Engineer: The target is a DUF3870 domain-containing protein from a Bacillota bacterium, and its surface mixes charged side chains with nonpolar patches. How does an antibody Fv cover the nonpolar parts without stranding polar groups away from water?

Target: MPVGGRRVKTYYIVGDAQVASNNPIQQQYGAFFVGLEVNVHGHIIEASCNAILPLTRDFVRRLLVGRNINDIEEICADVDRYYHGSSQRTIIVALKDAHKKYSSKIASQREN

Starting Fv: VH: EVQLVESGGGLVQPGGSLRLSCATSGYGFELYVSHWMRQAPGKGLEWVAGIRPAFDVTSYADSVKGRFTISVDKSKNTLYLQMNSLRAEDTAVYYCARPVPIEDGGLLVNVIVWGQGTLVTVSS VL: DIQMTQSPSSLSASVGDRVTITCRASQDIKKSLNWYQQKPGKAPKLLIYYADNLLSGVPSRFSGSGSGTDYTLTISSLQPEDFATYYCQQDRGIRLTFGAGTKVEIK

Backbone model:
Amino acid sequence: MPVGGRRVKTYYIVGDAQVASNNPIQQQYGAFFVGLEVNVHGHIIEASCNAILPLTRDFVRRLLVGRNINDIEEICADVDRYYHGSSQRTIIVALKDAHKKYSSKIASQREN
Amino acid sequence: EVQLVESGGGLVQPGGSLRLSCATSGYGFELYVSHWMRQAPGKGLEWVAGIRPAFDVTSYADSVKGRFTISVDKSKNTLYLQMNSLRAEDTAVYYCARPVPIEDGGLLVNVIVWGQGTLVTVSS
Amino acid sequence: DIQMTQSPSSLSASVGDRVTITCRASQDIKKSLNWYQQKPGKAPKLLIYYADNLLSGVPSRFSGSGSGTDYTLTISSLQPEDFATYYCQQDRGIRLTFGAGTKVEIK
């Protein structure tokens, strides 16, 4: 969020997953991604992905914004419970990859 | 800037029902989890229920599951707790609370903001 | 559910004393821990978020530390207005849990 024209410090990370060759995401993009804007504590400010359907992109955003990426188990449980498409496992893999990247590249900075 | 105001508390007999309301303002009500907490007289704080407005995902403490229902009305920025089959041990001050994104030290962080509380007394 | 074991349950101290309150989680909560102060008849007030971040406006005599399962709130020099009950609270996910509280009494 902008505050009086000054930038609030956030980071952008991308979680990746390989998709099956007959999956429309693979045919268009080669892989599935979830992009997250996070703060140093893992709070998710904004989220998007490269799914073809706008409805799917909105589902992912609504699932993720306001959560903490450190709650990866609960996040993935909600995907498992509420997302019933062929990309379910792919979304989960991408989210776990994003969590790994957050942990290794961003969380270490708050440790100083 | 975010304020939470509870209402609907009162005296009720065991087995009775009450509905608590929490009027809220400010950013993020439709995105962030909202909670009900409670504190029985002379006791510690207890989480009661939470709702994530995306997909109306709810969760309840075991002590209230099946008796209480948390809900939101996004158009009115209002959180509700419907309490049925009330028991004496449900006597408490009930608080609504939710995380609010704030800027603190140049970072955007979530902090939990609490209402002032509303008293529910379950007694014969 | 993540259990939070807070100790001591109460303590008495003099103005100027260093006070330490501890909280142990039943599993690694990755610093997702808040500290609250509650005075009689009032809602809890946040002091510390993410284990060790002092909320702006909270006096600097308050500090938090810890990681993994073990967390500590410290008041470096107790003041008369610090008479209160203190709670730790974890916020991993939607289900929150609180420590049982520590009542701080001034001698």

Analyst: Through close fit and well-placed polar partners. Every structure and outcome here is computed, not measured. HC and LC mark the binder's heavy and light chains, each numbered sequentially. The starting design, our first incumbent, has no reliable pose.

Engineer: The first round puts tryptophan in place of HC Phe55, isoleucine in place of HC Leu108 and glutamate in place of LC Tyr50. What happens?

Analyst: Predicted binding is reduced. These mutations enlarge a ring in CDR-H2, move a branch point in CDR-H3 and add charge to CDR-L2, but without a dependable pose, none can be singled out.

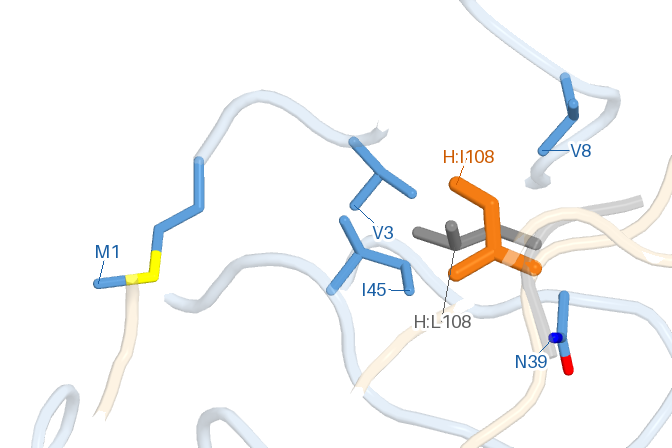
Isoleucine in place of HC Leu108 near target Val8, Asn39 and Ile45, with the old side chain gray, the new one orange and target residues blue. Here and below, any dashes link polar atoms that lie close in one sampled model; some don't hold up in repeat predictions, and the text doesn't count them.

Engineer: And leucine in place of HC Phe55, alone?

Analyst: That reduces predicted binding. Leucine stays nonpolar but lacks the flat ring; whether that matters is unclear while the pose is uncertain.

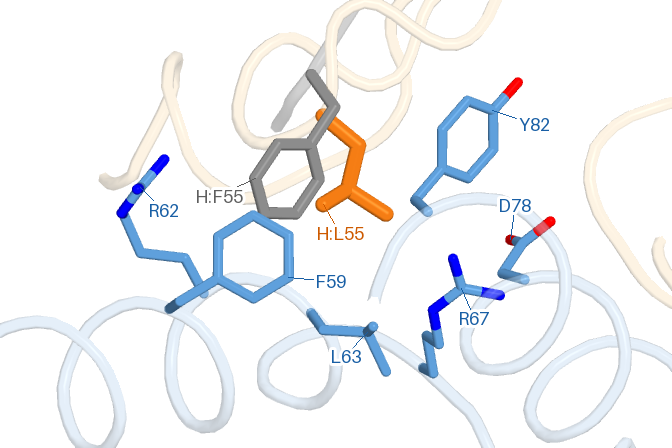
Leucine in place of HC Phe55, with target Phe59, Arg62, Leu63 and Tyr82.

Engineer: Histidine in place of HC Tyr32, in CDR-H1?

Analyst: Predicted binding is reduced. The ring becomes smaller and more polar, but there are no trustworthy contacts to compare.

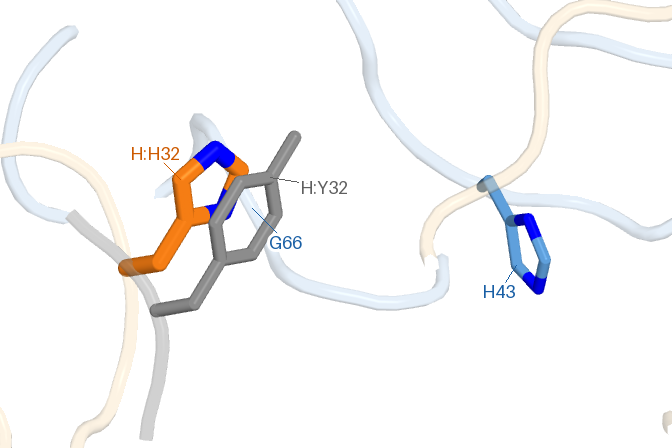
Histidine in place of HC Tyr32, with target His43 and Gly66.

Engineer: What about glycine in place of LC Asp91, in CDR-L3?

Analyst: The result is reduced predicted binding. Glycine removes a charge and may loosen the loop, though the unsettled pose leaves the cause open.

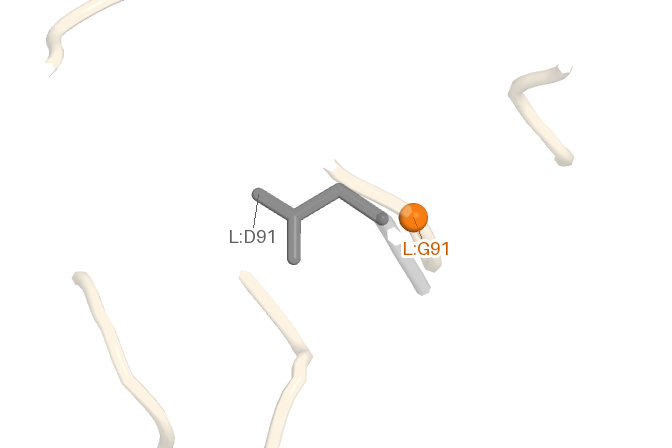
Glycine in place of LC Asp91, with no target residue near enough to draw.

Engineer: Suppose we put glutamate in place of HC Arg52, histidine in place of LC Arg92 and asparagine in place of LC Ile94?

Analyst: Together they reduce predicted binding. CDR-H2 has a charge reversed, while CDR-L3 gives up an arginine and a nonpolar side chain. No credible pose emerges to explain the loss.

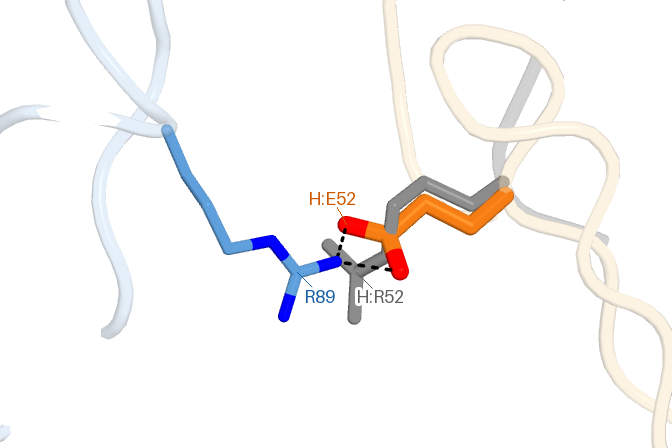
Glutamate in place of HC Arg52 with target Arg89, the old binder superposed on the new pose.

Engineer: How about alanine in place of HC Val57, asparagine in place of LC Tyr50 and lysine in place of LC Arg92?

Analyst: Predicted binding is greatly improved, and this becomes the incumbent. A well-defined pose appears. HC Ala57 rests against target Tyr82. LC Asn50 lies against target His41 and makes a backbone hydrogen bond with target Arg110, while LC Lys92 hydrogen-bonds to the backbone of target Asn70. Smaller side chains may let the loops approach more closely, but the credit belongs to the set.

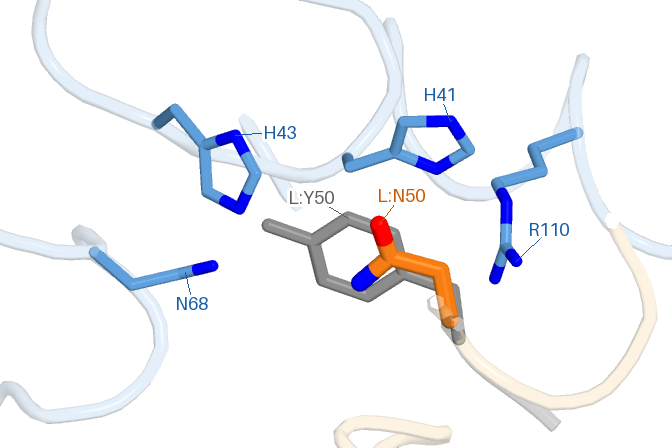
Asparagine in place of LC Tyr50, with target His41, His43, Asn68 and Arg110.

Engineer: From there, tyrosine in place of HC Asn110, in CDR-H3?

Analyst: Predicted binding is sharply reduced. The asparagine sits against target His43 and makes a backbone hydrogen bond with it. Tyrosine touches more, adding target Ile45 and Gly66 and bonding to the backbone of target Ile44, but the His43 bond disappears. Its bulk may displace the loop, so more contact need not mean a better fit.

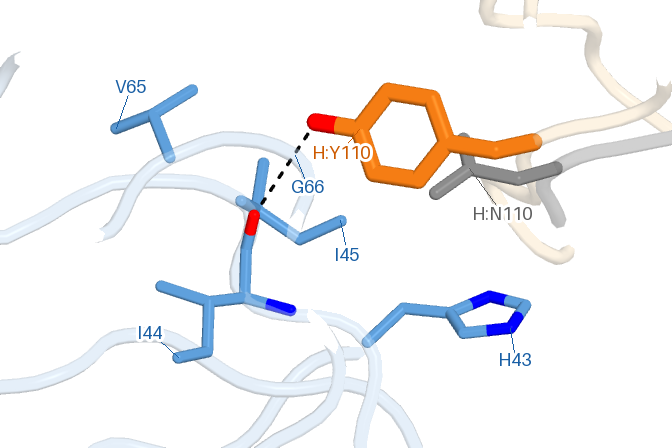
Tyrosine in place of HC Asn110, with target His43, Ile44, Ile45 and Gly66.

Engineer: Valine in place of HC Leu31, with arginine in place of both HC Phe55 and HC Val109?

Analyst: This greatly reduces predicted binding, and the pose becomes unreliable. In the incumbent, HC Leu31 touches target Val65, HC Phe55 nestles among target Phe59, Arg62, Leu63 and Tyr82, and HC Val109 grazes target Asn39, His41 and His43. Positive charge plausibly suits that largely nonpolar site around HC Phe55 poorly, but any of the mutations could be responsible.

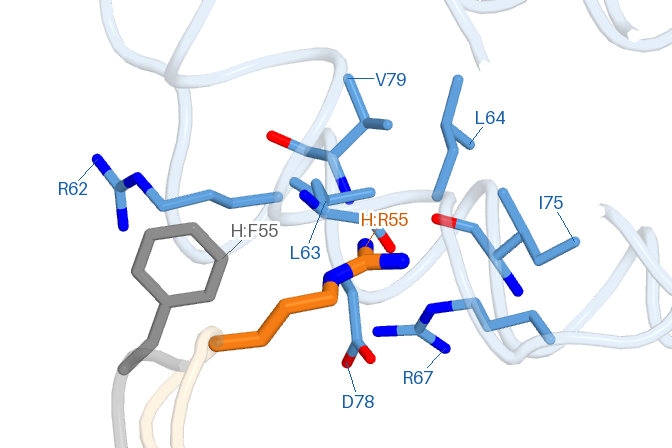
Arginine in place of HC Phe55 near target Arg62, Leu63, Arg67 and Asp78, the variant superposed on the earlier design's pose.

Engineer: What does alanine in place of LC Asn53, in CDR-L2, do?

Analyst: It improves predicted binding and is carried forward. Asparagine only brushes target His41 and Arg110, and alanine brushes just His41. Elsewhere, LC Asn50 gains a hydrogen bond to target His43 and HC Val109 settles against that residue, although HC Leu107 leaves target Val40. Trimming an underused polar group may help its neighbors seat themselves.

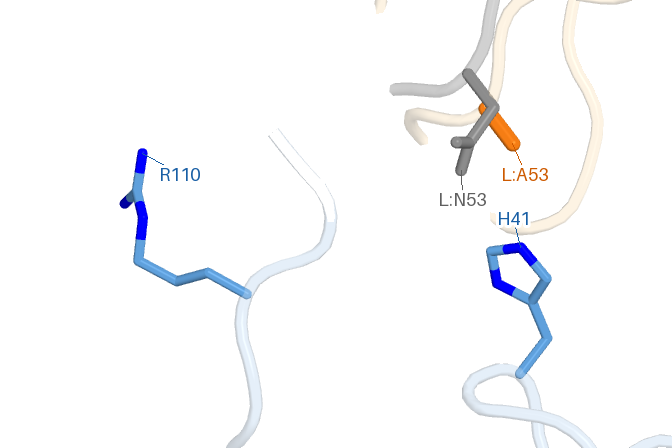
Alanine in place of LC Asn53, with target His41 and Arg110.

Engineer: Tyrosine in place of HC Gly106, in CDR-H3?

Analyst: Predicted binding is reduced. The main-chain hydrogen bond with target Lys9 survives, but the ring adds no contact. HC Leu107 loses its packing against target Lys9, and HC Ala54 against target Arg62. Glycine may allow a loop shape that tyrosine disturbs.

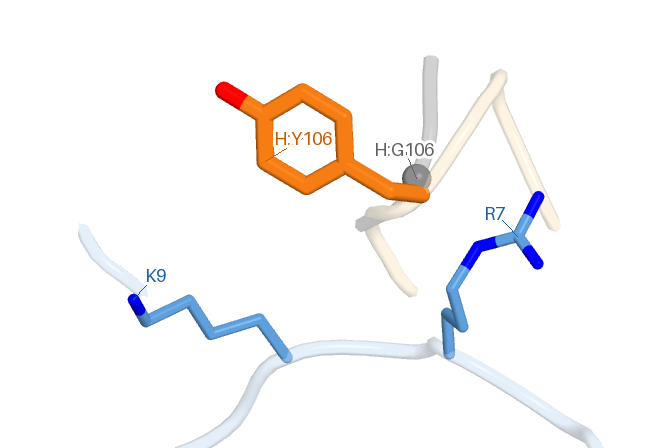
Tyrosine in place of HC Gly106, with target Arg7 and Lys9.

Engineer: And histidine in place of LC Asn50?

Analyst: There is a large reduction in predicted binding. Both side chains lie against target His41, but histidine loses the hydrogen bond to target His43, even as HC Leu107 picks up target Asn39 and Val40. The compact amide seems to have a geometry that the ring cannot match.

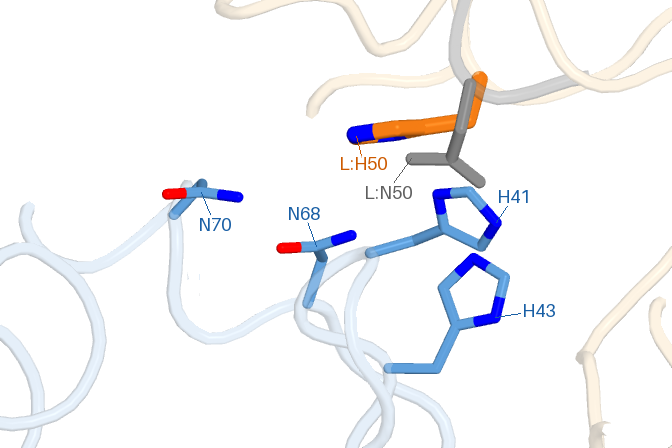
Histidine in place of LC Asn50, with target His41, His43, Asn68 and Asn70.

Engineer: Leucine in place of HC Pro99, at the base of CDR-H3?

Analyst: Predicted binding is improved, making this the incumbent. Proline has no lasting target contact, whereas leucine reaches target Gly66, and HC Leu107 gains contact with target Asn39. Glycine leaves its backbone exposed, and leucine probably fills the space over it.

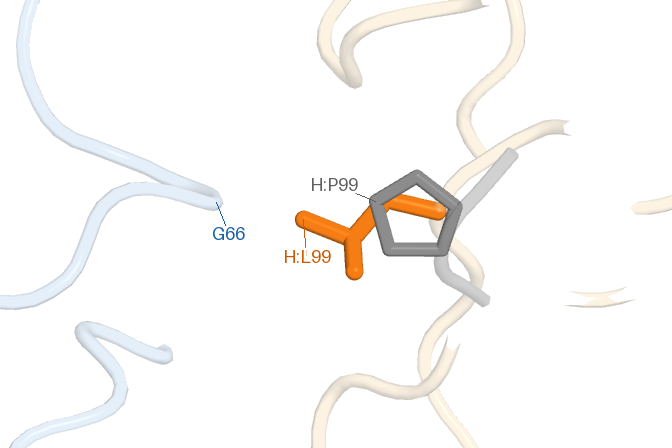
Leucine in place of HC Pro99, with target Gly66.

Engineer: Valine in place of HC Tyr32?

Analyst: Predicted binding is heavily reduced. Tyrosine covers target Val65 and Gly66, while valine holds no contact. HC Phe29 moves onto target Val65 and new hydrogen bonds form elsewhere, but CDR-L3 loses its bonds to target Asn70, Asp71 and Glu74. With histidine also faring worse earlier, the full tyrosine side chain appears to matter, perhaps by positioning the whole Fv.

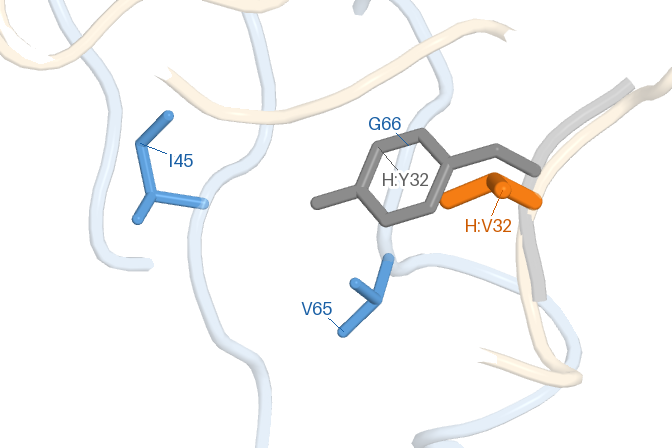
Valine in place of HC Tyr32, with target Ile45, Val65 and Gly66.

Engineer: Glycine in place of HC Asp56, in CDR-H2?

Analyst: Predicted binding is essentially unchanged, so the aspartate stays. Neither residue keeps contact with the target, which may explain the indifference.

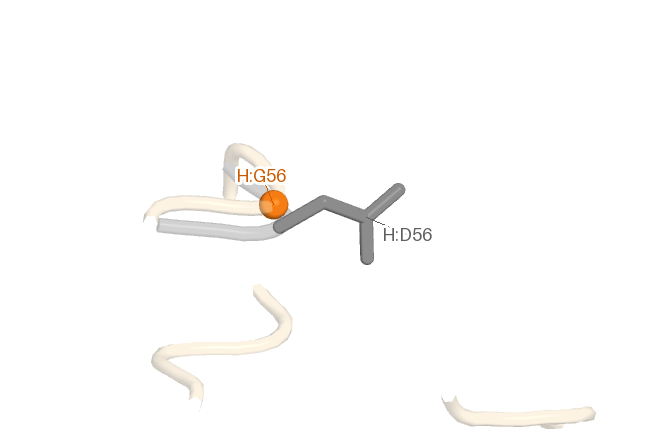
Glycine in place of HC Asp56, with no target residue within drawing range.

Engineer: What about tyrosine in place of HC Phe55, asparagine in place of HC Leu99 and glutamate in place of HC Leu107?

Analyst: Predicted binding is greatly reduced. HC Tyr55 keeps target Leu63 and Tyr82 and hydrogen-bonds to target Arg67 and Asp78, but loses target Phe59 and Arg62. HC Asn99 lets go of target Gly66. HC Glu107 trades packing on target Lys9 and Asn39 for a hydrogen bond to target His41. Even with a new salt bridge from HC Arg52 to target Asp78, the polar gains apparently fail to repay the lost packing. The individual effects cannot be separated.

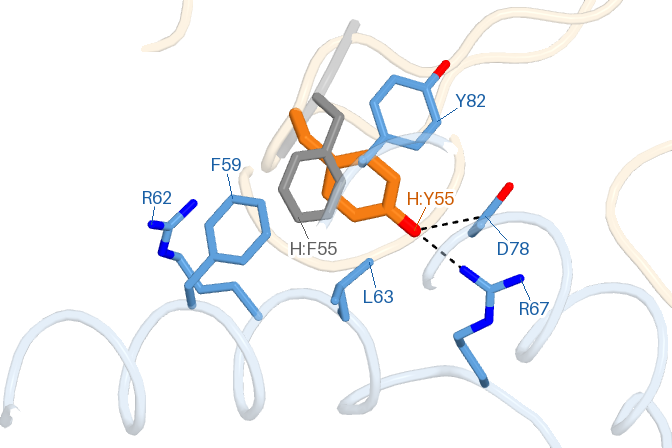
Tyrosine in place of HC Phe55, with target Phe59, Arg62, Leu63, Arg67, Asp78 and Tyr82.

Engineer: Which design comes out best?

Analyst: The one carrying HC Ala57, HC Leu99, LC Asn50, LC Ala53 and LC Lys92. Its modelled interface is confident, and predicted binding is greatly improved over the start.

Final Fv: VH: EVQLVESGGGLVQPGGSLRLSCATSGYGFELYVSHWMRQAPGKGLEWVAGIRPAFDATSYADSVKGRFTISVDKSKNTLYLQMNSLRAEDTAVYYCARLVPIEDGGLLVNVIVWGQGTLVTVSS VL: DIQMTQSPSSLSASVGDRVTITCRASQDIKKSLNWYQQKPGKAPKLLIYNADALLSGVPSRFSGSGSGTDYTLTISSLQPEDFATYYCQQDKGIRLTFGAGTKVEIK

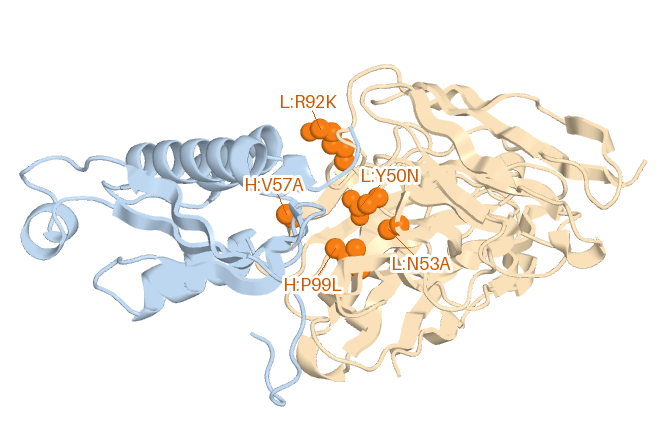
The final complex, with the target pale blue, the binder pale orange and side chains that differ from the start as orange spheres.

Engineer: So what does this target want from a binder?

Analyst: The predictions favor nonpolar coverage supported by precise polar contacts. That means phenylalanine at HC 55 against the target's helical patch around Phe59, Leu63 and Tyr82, with tyrosine at HC 32 and leucine at HC 99 over target Gly66. Compact asparagines at LC 50 and HC 110 engage target His43, with alanine preferred nearby at LC 53. Glycine at HC 106 pairs with the backbone of target Lys9, beside the packing of HC Leu107 and Leu108.

Salt bridges link HC Arg52 to target Glu74, LC Lys92 to target Asp71 and LC Asp52 to target Arg110, though their separate value is untested. The predictions discourage rings at LC 50, HC 106 and HC 110, shrinking HC Tyr32, and making several nonpolar contacts polar at once.